Designing a minibinder against a bacterial DUF1697 domain-containing protein

The target, a DUF1697 domain-containing protein, has this sequence: MKYVALLRGINVGKGVRVPMKTLKALLEELGLGDVATYLNSGNVVFSSSLSVPELTRLLEDELERAFGAKIRTLVKTSAEMIAIAESIPSEWGNGQGEQTYVAYLFSDVDQPGLVSALPVKMEFLTIFYTPGAIVWNIKRENYNRSHITKIVGHSSYARMTTRNVNTARKLAALCAEP

The starting binder has 66 residues: DKELEKLVEEYEEVNEKNIKEVFKKMKKLKKKSKDPKVRQLLKDMMDDIKDLYPPLQAFFWAFEDQ

Predicted structure:
């Protein structure tokens, strides 16, 4: 079965540095099939016969052993990645004038009620829940007024890992390849 | 392409000290490349850098407006 692993908080600011070449080699040594990394934010497409809970435990244990720090790792099936990407309006982009992001959710915060609990100003962004993620779009002129940056202080933030929409769509496309 | 390969290596080692320089190099190469796959890869890496360094959002917007 094809999976995506999404590493949380690596290669950002002063966070743990995880070279993608090293990550790929490590996961291949674990016996994961067809390992391909995508970008520095820590996206890995691979195949395995293990379950999501087994993969999560295997990856988090091995990453901690290899890099000396706890790296929370979100594992999603290819079907979940595709469904999340398909939920995003096709006209939503990430570029000059707008931002679109996907916050992939760990299971303990994966519920529809999460959106209304976030400290954002609904007048200045569009944000919605889909199973496994929340998605938002913000026009550039509304960025500061949206209060989107305040989500880092919310208790659920440690149980999210964000990617821009182009990354989310690319990962779904990689999942759809034979 | 040797220029793209070198830039990918710089991207993989991006940090707070070199991020603006790396971002500028990516934009230059993207503007000059005629290969759609290369242009898309560079766009994806530039967007990834923006995601990794949110405090620099104003720099990224100002630079892209040029």
């Amino acid at each position: 079965m094809k999976y995506v692993a999404l590493l949380r908080g690596i290669n950002v600011g002063k966070g743990v540095r995880v070279p993608m070449k090293t990550l790929k080699a490590l996961l291949e040594e674990l016996g994961l099939g067809d390992v391909a990394t995508y970008l520095n934010s820590g996206n890995v497409v691979f195949s395995s016969s293990l379950s999501v809970p087994e993969l999560t435990r295997l990856l988090e244990d091995e990453l901690e052993r290899a890099f000396g720090a706890k790296i929370r790792t979100l594992v999603k099936t290819s079907a979940e990645m595709i469904a999340i990407a398909e939920s995003i309006p096709s006209e939503w982009g990430n570029g000059q004038g707008e931002q679109t992001y996907v916050a992939y959710l760990f299971s303990d915060v994966d519920q529809p009620g999460l959106v209304s609990a976030l400290p954002v100003k609904m007048e200045f962004l569009t944000i919605f829940y889909t199973p496994g993620a929340i998605v938002w779009n913000i026009k550039r002129e509304n960025y500061n007024r949206s209060h989107i940056t305040k989500i880092v202080g919310h208790s659920s933030y440690a149980r999210m890992t964000t990617r821009n929409v182009n990354t989310a769509r690319k990962l779904a496309a990689l999942c759809a390849e034979p | 392409d040797k220029e793209l390969e070198k830039l990918v290596e710089e991207y993989e080692e991006v940090n707070e000290k070199n991020i603006k320089e790396v971002f500028k190099k990516m934009k230059k190469l993207k503007k000059k490349s005629k290969d759609p796959k290369v242009r898309q890869l560079l766009k994806d890496m530039m967007d990834d850098i923006k995601d990794l360094y949110p405090p620099l959002q104003a720099f990224f917007w100002a630079f892209e407006d040029q």

The site includes target loops around Val12, Leu39 to Ser41 and Asn94 to Gln96, strand residues Tyr101 and Asn164, and helical residues Arg140 and Tyr143. The binder meets it with helices 1, 3 and 4. All structures and binding changes here are computed predictions, not laboratory observations.

In round 1, if M45Y+L56N is engineered into the starting binder, the target is predicted to find it a tighter partner. Met45 in helix 3 only grazes target Leu39, whereas tyrosine packs against it, plausibly because a ring offers a broader nonpolar face. Binder loop position 56 makes no steady contact either way. The pair shares the credit, and this variant becomes the current lead.

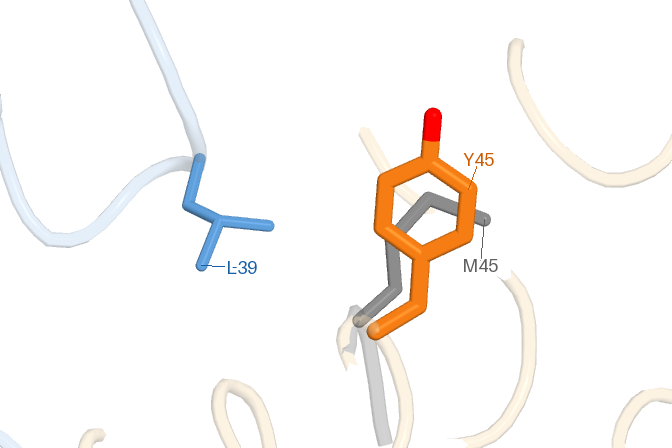
M45Y beside target Leu39, with the old side chain gray, the new one orange and the target blue. These views use one predicted model apiece and draw its polar contacts as dashes; a bond that most other predictions lack is treated as absent in the text.

Round 2 tries K43N+D48N, and the predicted binding outlook is negative. In helix 3, Asn43 loses the lysine's hydrogen bond to the backbone of target Asn94, perhaps for lack of reach. Asn48 retains the aspartate's contacts with target Leu39, Asn40 and Ser41, though a neutral amide may accept hydrogen bonds less strongly.

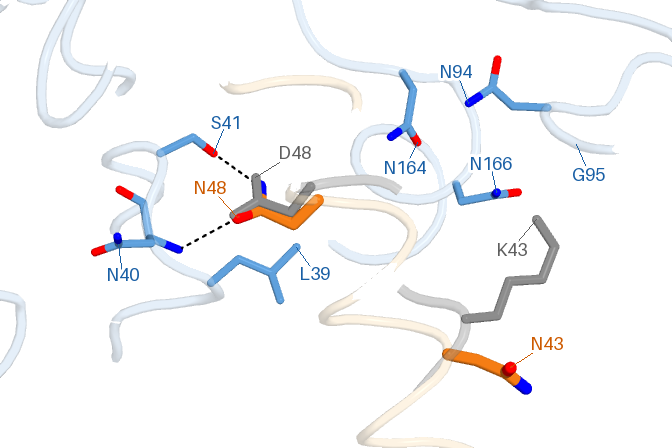
K43N+D48N with target residues including Leu39, Asn40, Ser41 and Asn94.

In round 3, one would expect Y11R+E16W to bind more weakly than the current lead. Tyr11 in helix 1 lies against target Leu39 and Asn40 and hydrogen-bonds with the latter, while binder loop residue Glu16 brushes target Gly13 and Lys14. The variant cannot be placed reliably, so blaming the lost ring is only an inference.

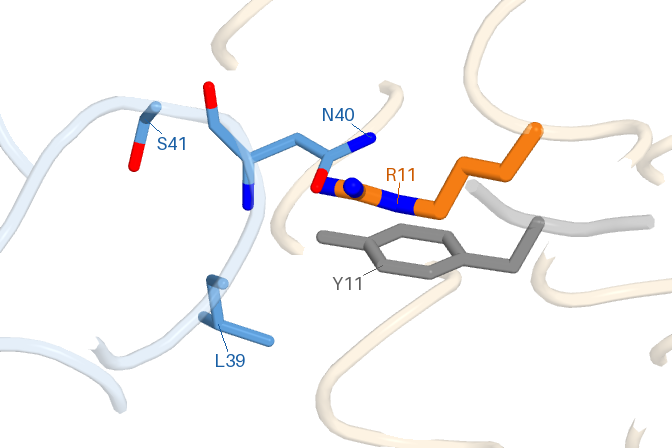
Y11R with target Leu39, Asn40 and Ser41.

As a variant of the current lead, round 4's D48N+E64R is predicted to be a far weaker binder. Binder Asp48 hydrogen-bonds to target Asn40 and Ser41, and Glu64 in helix 4 skims target Gly95 and Gln96. No dependable structure emerges, but removing two negative charges and adding a positive one may suit this surface poorly.

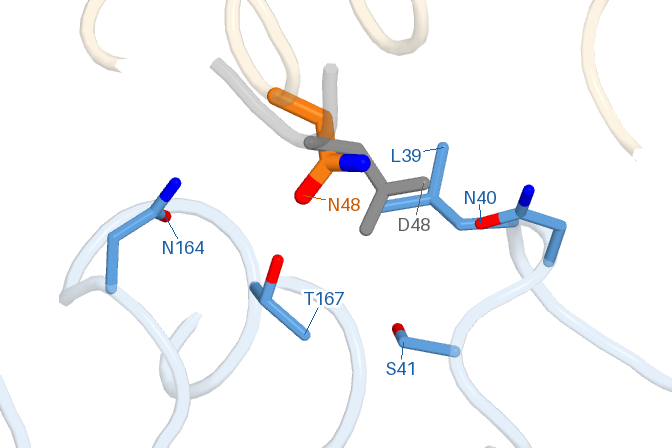
D48N among target Leu39, Asn40, Ser41, Asn164 and Thr167.

In round 5, the D44T+D47P change seems to hurt modelled binding badly. In helix 3, Asp44 hydrogen-bonds to target Tyr38 and Asp47 to target Asn166. Proline at 47 cannot offer that side-chain bond and might distort this turn, although the variant's placement is too uncertain to tell.

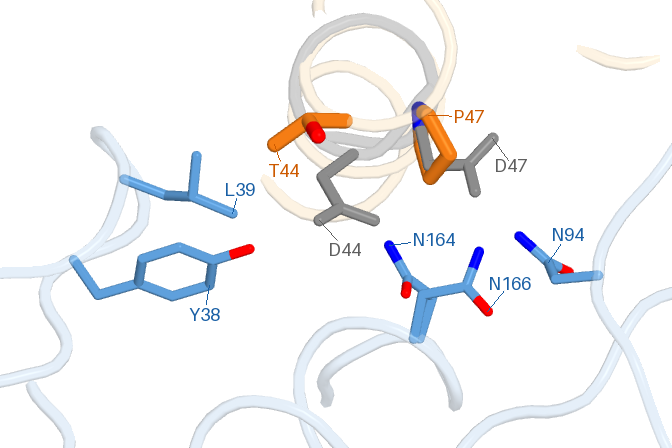
D44T+D47P with target residues including Tyr38 and Asn166.

If Y11H+W61E is built into the current lead, as in round 6, the target is expected to find it a looser partner. Binder Tyr11 rests on target Leu39 and Asn40, and Trp61 in helix 4 on target Arg140. Both replacements offer less packing surface, a possible cause, but their contacts cannot be modelled with confidence.

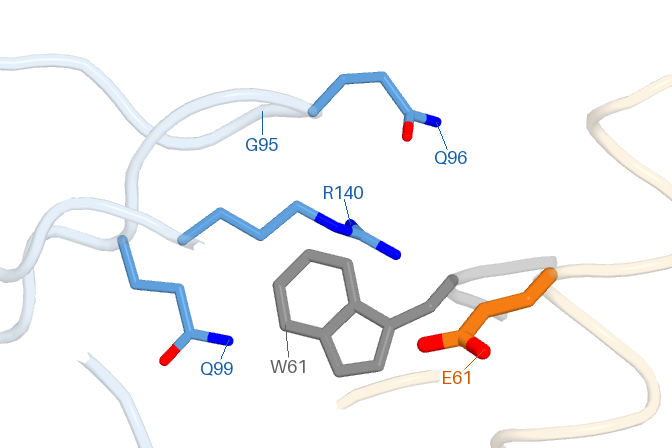
W61E with target Gly95, Gln96, Gln99 and Arg140.

Round 7 brings I19M+A58Y, whose predicted binding outlook is positive. Neither position 19 in helix 2 nor 58 in helix 4 touches the target steadily, before or after. The binder shifts, gaining a salt bridge from its Glu12 to target Lys21 and losing one from its Asp65 to target Arg140. These contacts do not clearly explain the gain. Both mutations join the current lead.

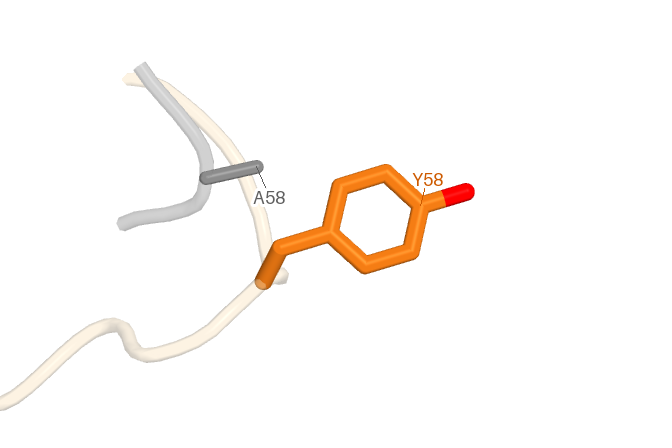
A58Y, with no target residue close enough to draw.

In round 8, one would expect L52I+W61F to bind far more weakly. Leu52 in helix 3 nestles against target Asn11, Val12, Asn40 and Ser41 and shares a backbone hydrogen bond with target Gly13. Isoleucine keeps only the Val12 and Asn40 contacts, suggesting that branching near the backbone fits poorly here. Binder position 61 trades a glancing contact with target Tyr101 for packing on target Val12, Ser41 and Arg163, which does not rescue the pair.

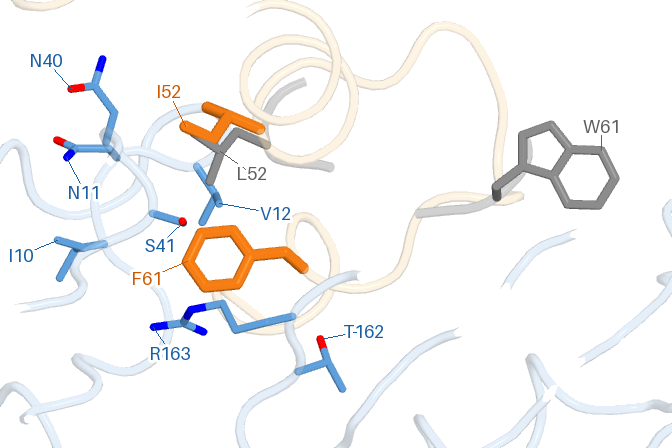
L52I+W61F with target residues including Asn11, Val12, Asn40, Ser41 and Arg163.

As a variant of the current lead, round 9's F59K+E64A is predicted to bind about equally well. In helix 4, Lys59 brushes target Tyr143, where phenylalanine had no steady partner. Ala64 gives up a hydrogen bond to target Thr161 for light contacts nearby. New packing of binder Phe63 on target Tyr101 and Ile148 may compensate. Neither mutation is kept.

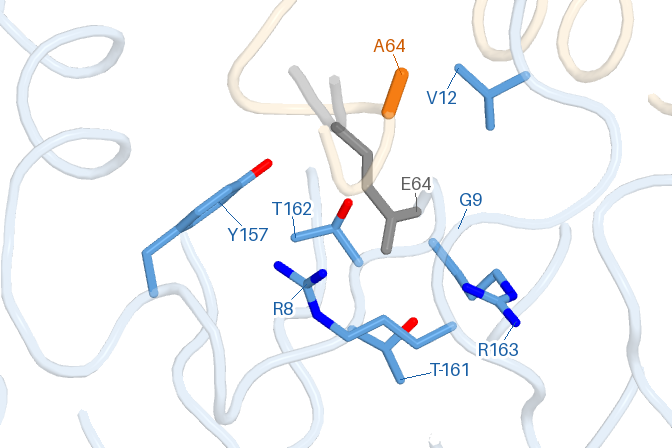
E64A with target residues including Val12, Tyr157, Thr161 and Thr162.

In round 10, the D51N+F63Y change seems to hurt computed binding severely. Asp51 in helix 3 hydrogen-bonds to target Tyr101 and Asn164 and packs against the tyrosine. Asparagine keeps only the bond to Tyr101, so bridging both may require two accepting oxygens. Binder position 63 also loses its packing on target Val152, and either loss could matter.

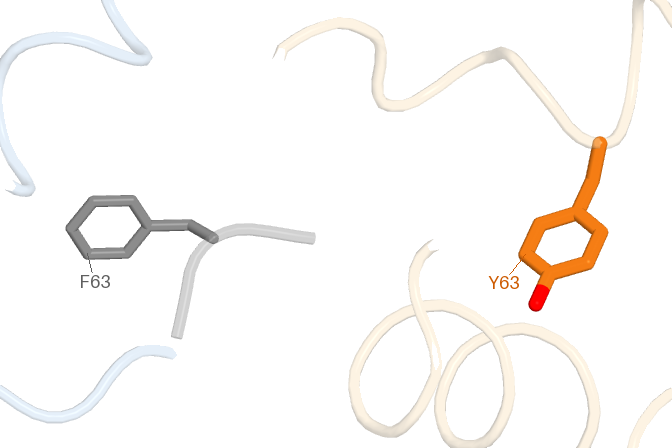
F63Y, with the old binder laid onto the new pose and no target residue near enough to draw.

If round 11's D48L+L52V is introduced, the target is predicted to find the binder a far looser partner. Leucine at binder position 48 has no oxygens to reproduce the hydrogen bonds with target Asn40 and Ser41. Valine at 52 probably falls short of filling the space between target Val12 and Ser41. No trustworthy arrangement is available to check either idea.

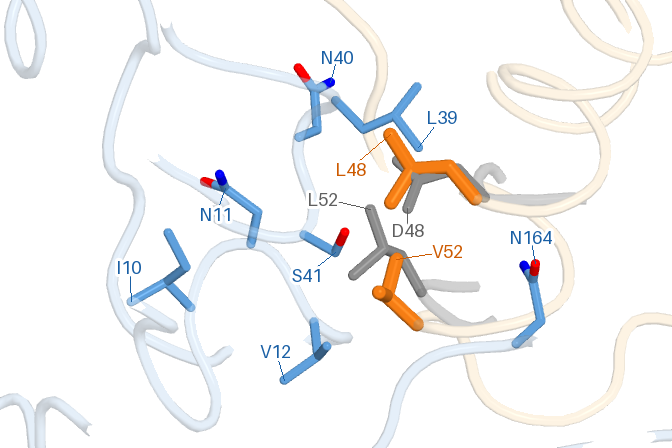
D48L+L52V laid onto the earlier design's pose, near target Val12, Leu39, Asn40 and Ser41.

Round 12 tests D44T+E64V, and the predicted binding outlook is neutral. The binder shifts, its position 44 exchanges a hydrogen bond to target Tyr38 for packing on target Leu39, and its position 64 loses the bond to target Thr161. Both bonds look dispensable, which points to Pro47 as the likelier problem in round 5. The current lead stays.

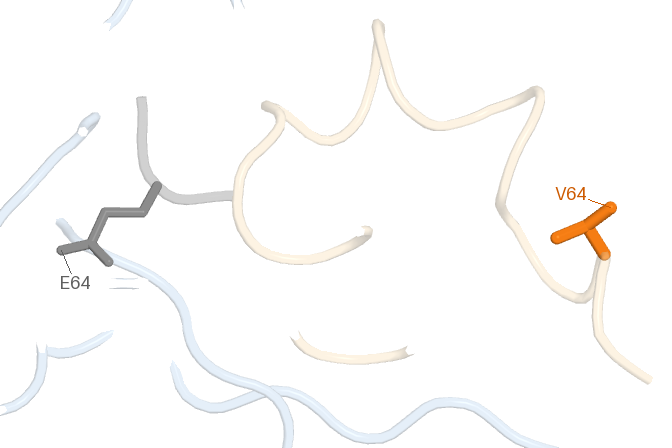
E64V, with the old binder laid onto the new pose and no target residue within drawing range.

In round 13, one would expect E13D+D47N to bind more weakly. Position 13 in helix 1 grazes target Arg17 either way, but binder Asn47 lacks the aspartate's hydrogen bond to target Asn166. The links from binder Glu12 to target Lys21 and from binder Lys43 to target Asn94 also vanish, apparently outweighing new contacts from helix 4.

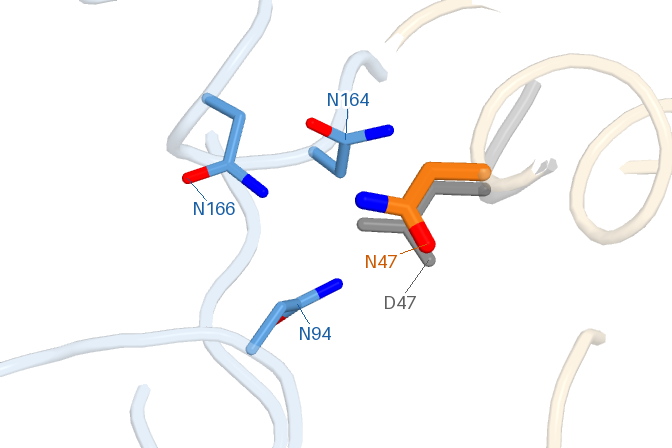
D47N with target Asn94, Asn164 and Asn166.

As a variant of the current lead, round 14's Y11F+K43R is predicted to be a weaker binder. It sits differently on the target. Binder Phe11 loses the tyrosine's packing and hydrogen bonds and merely brushes target Asn40, suggesting that a ring without the hydroxyl is insufficient. Binder Arg43 keeps the positive charge yet loses the bond to target Asn94, so length and charge alone do not seem to replace lysine.

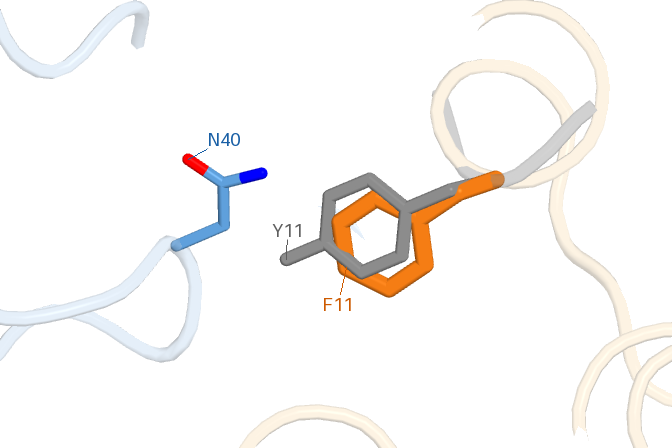
Y11F beside target Asn40, with the old binder laid onto the new pose.

In round 15, the Y45A+F59L change seems to hurt predicted binding. Binder Ala45 scarcely reaches target Leu39, and as the binder shifts, its Tyr11 also stops packing there. Binder position 59 has no steady contact in either form. As in round 1, covering this leucine appears worthwhile.

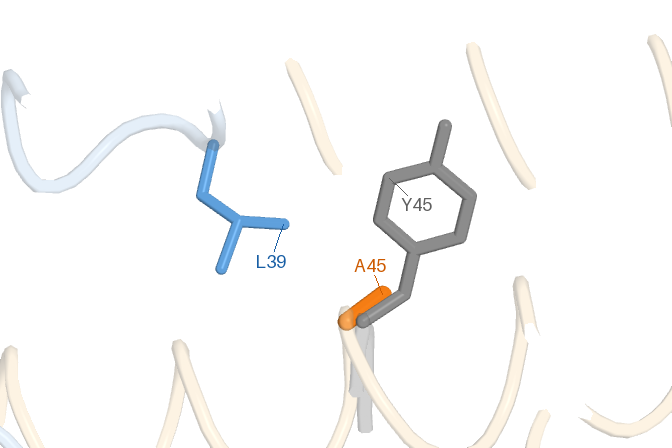
Y45A beside target Leu39.

If D44P+F63I is engineered in, as in round 16, the target is predicted to find the binder a far tighter partner. Pro44 in helix 3 drops the hydrogen bond to target Tyr38 and only skims it and Leu39. Ile63 in helix 4 loses the packing on target Val152. However, the binder shifts so that its Gln57 packs against target Tyr143, its Tyr58 hydrogen-bonds to target Asn144, and its Asp65 regains the salt bridge with target Arg140. The benefit probably comes from this repositioning, which cannot be assigned to either mutation alone. Both are kept.

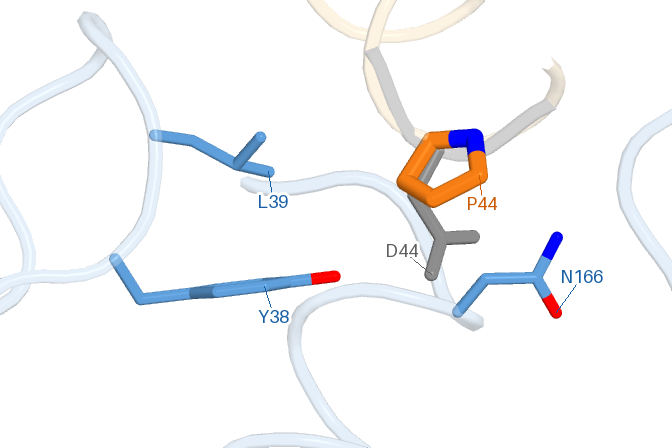
D44P with target Tyr38, Leu39 and Asn166.

The best design overall, predicted to bind far more tightly than the start, carries I19M+D44P+M45Y+L56N+A58Y+F63I: DKELEKLVEEYEEVNEKNMKEVFKKMKKLKKKSKDPKVRQLLKPYMDDIKDLYPPNQYFFWAIEDQ

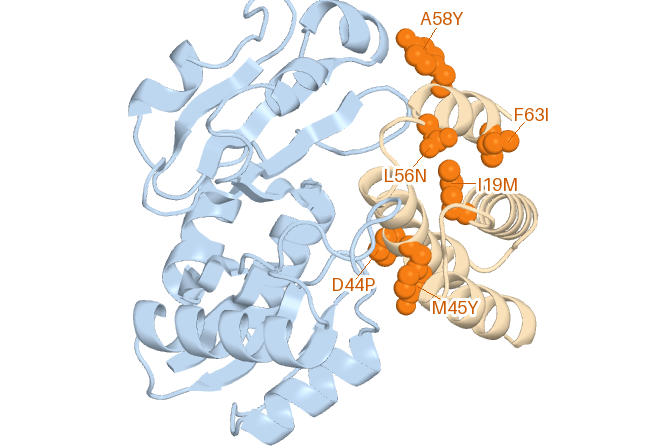
The final complex, with the target pale blue, the binder pale orange and the side chains that differ from the start as orange spheres.

The predictions favor a binder that surrounds the target's Leu39 to Ser41 loop, with tyrosine at 11 for packing and hydrogen bonding, a broad ring at 45, aspartate at 48 and leucine at 52. They also favor binder Asp51 bridging target Tyr101 and Asn164, binder Lys43 reaching target Asn94, and aspartate at 47, although that residue has no steady contact in the final model. In helix 4, Gln57, Tyr58, Trp61 and Asp65 supply polar, aromatic and acidic partners for target Arg140, Tyr143 and Asn144.

Binder positions 44, 59, 63 and 64 accept at least some substitutions. Because mutations always come in pairs here, individual preferences remain inferences. With that caution, the predictions argue against neutralizing Asp47, Asp48 or Asp51, putting isoleucine or valine at 52, replacing Tyr11 or Lys43, or shrinking Tyr45 or Trp61.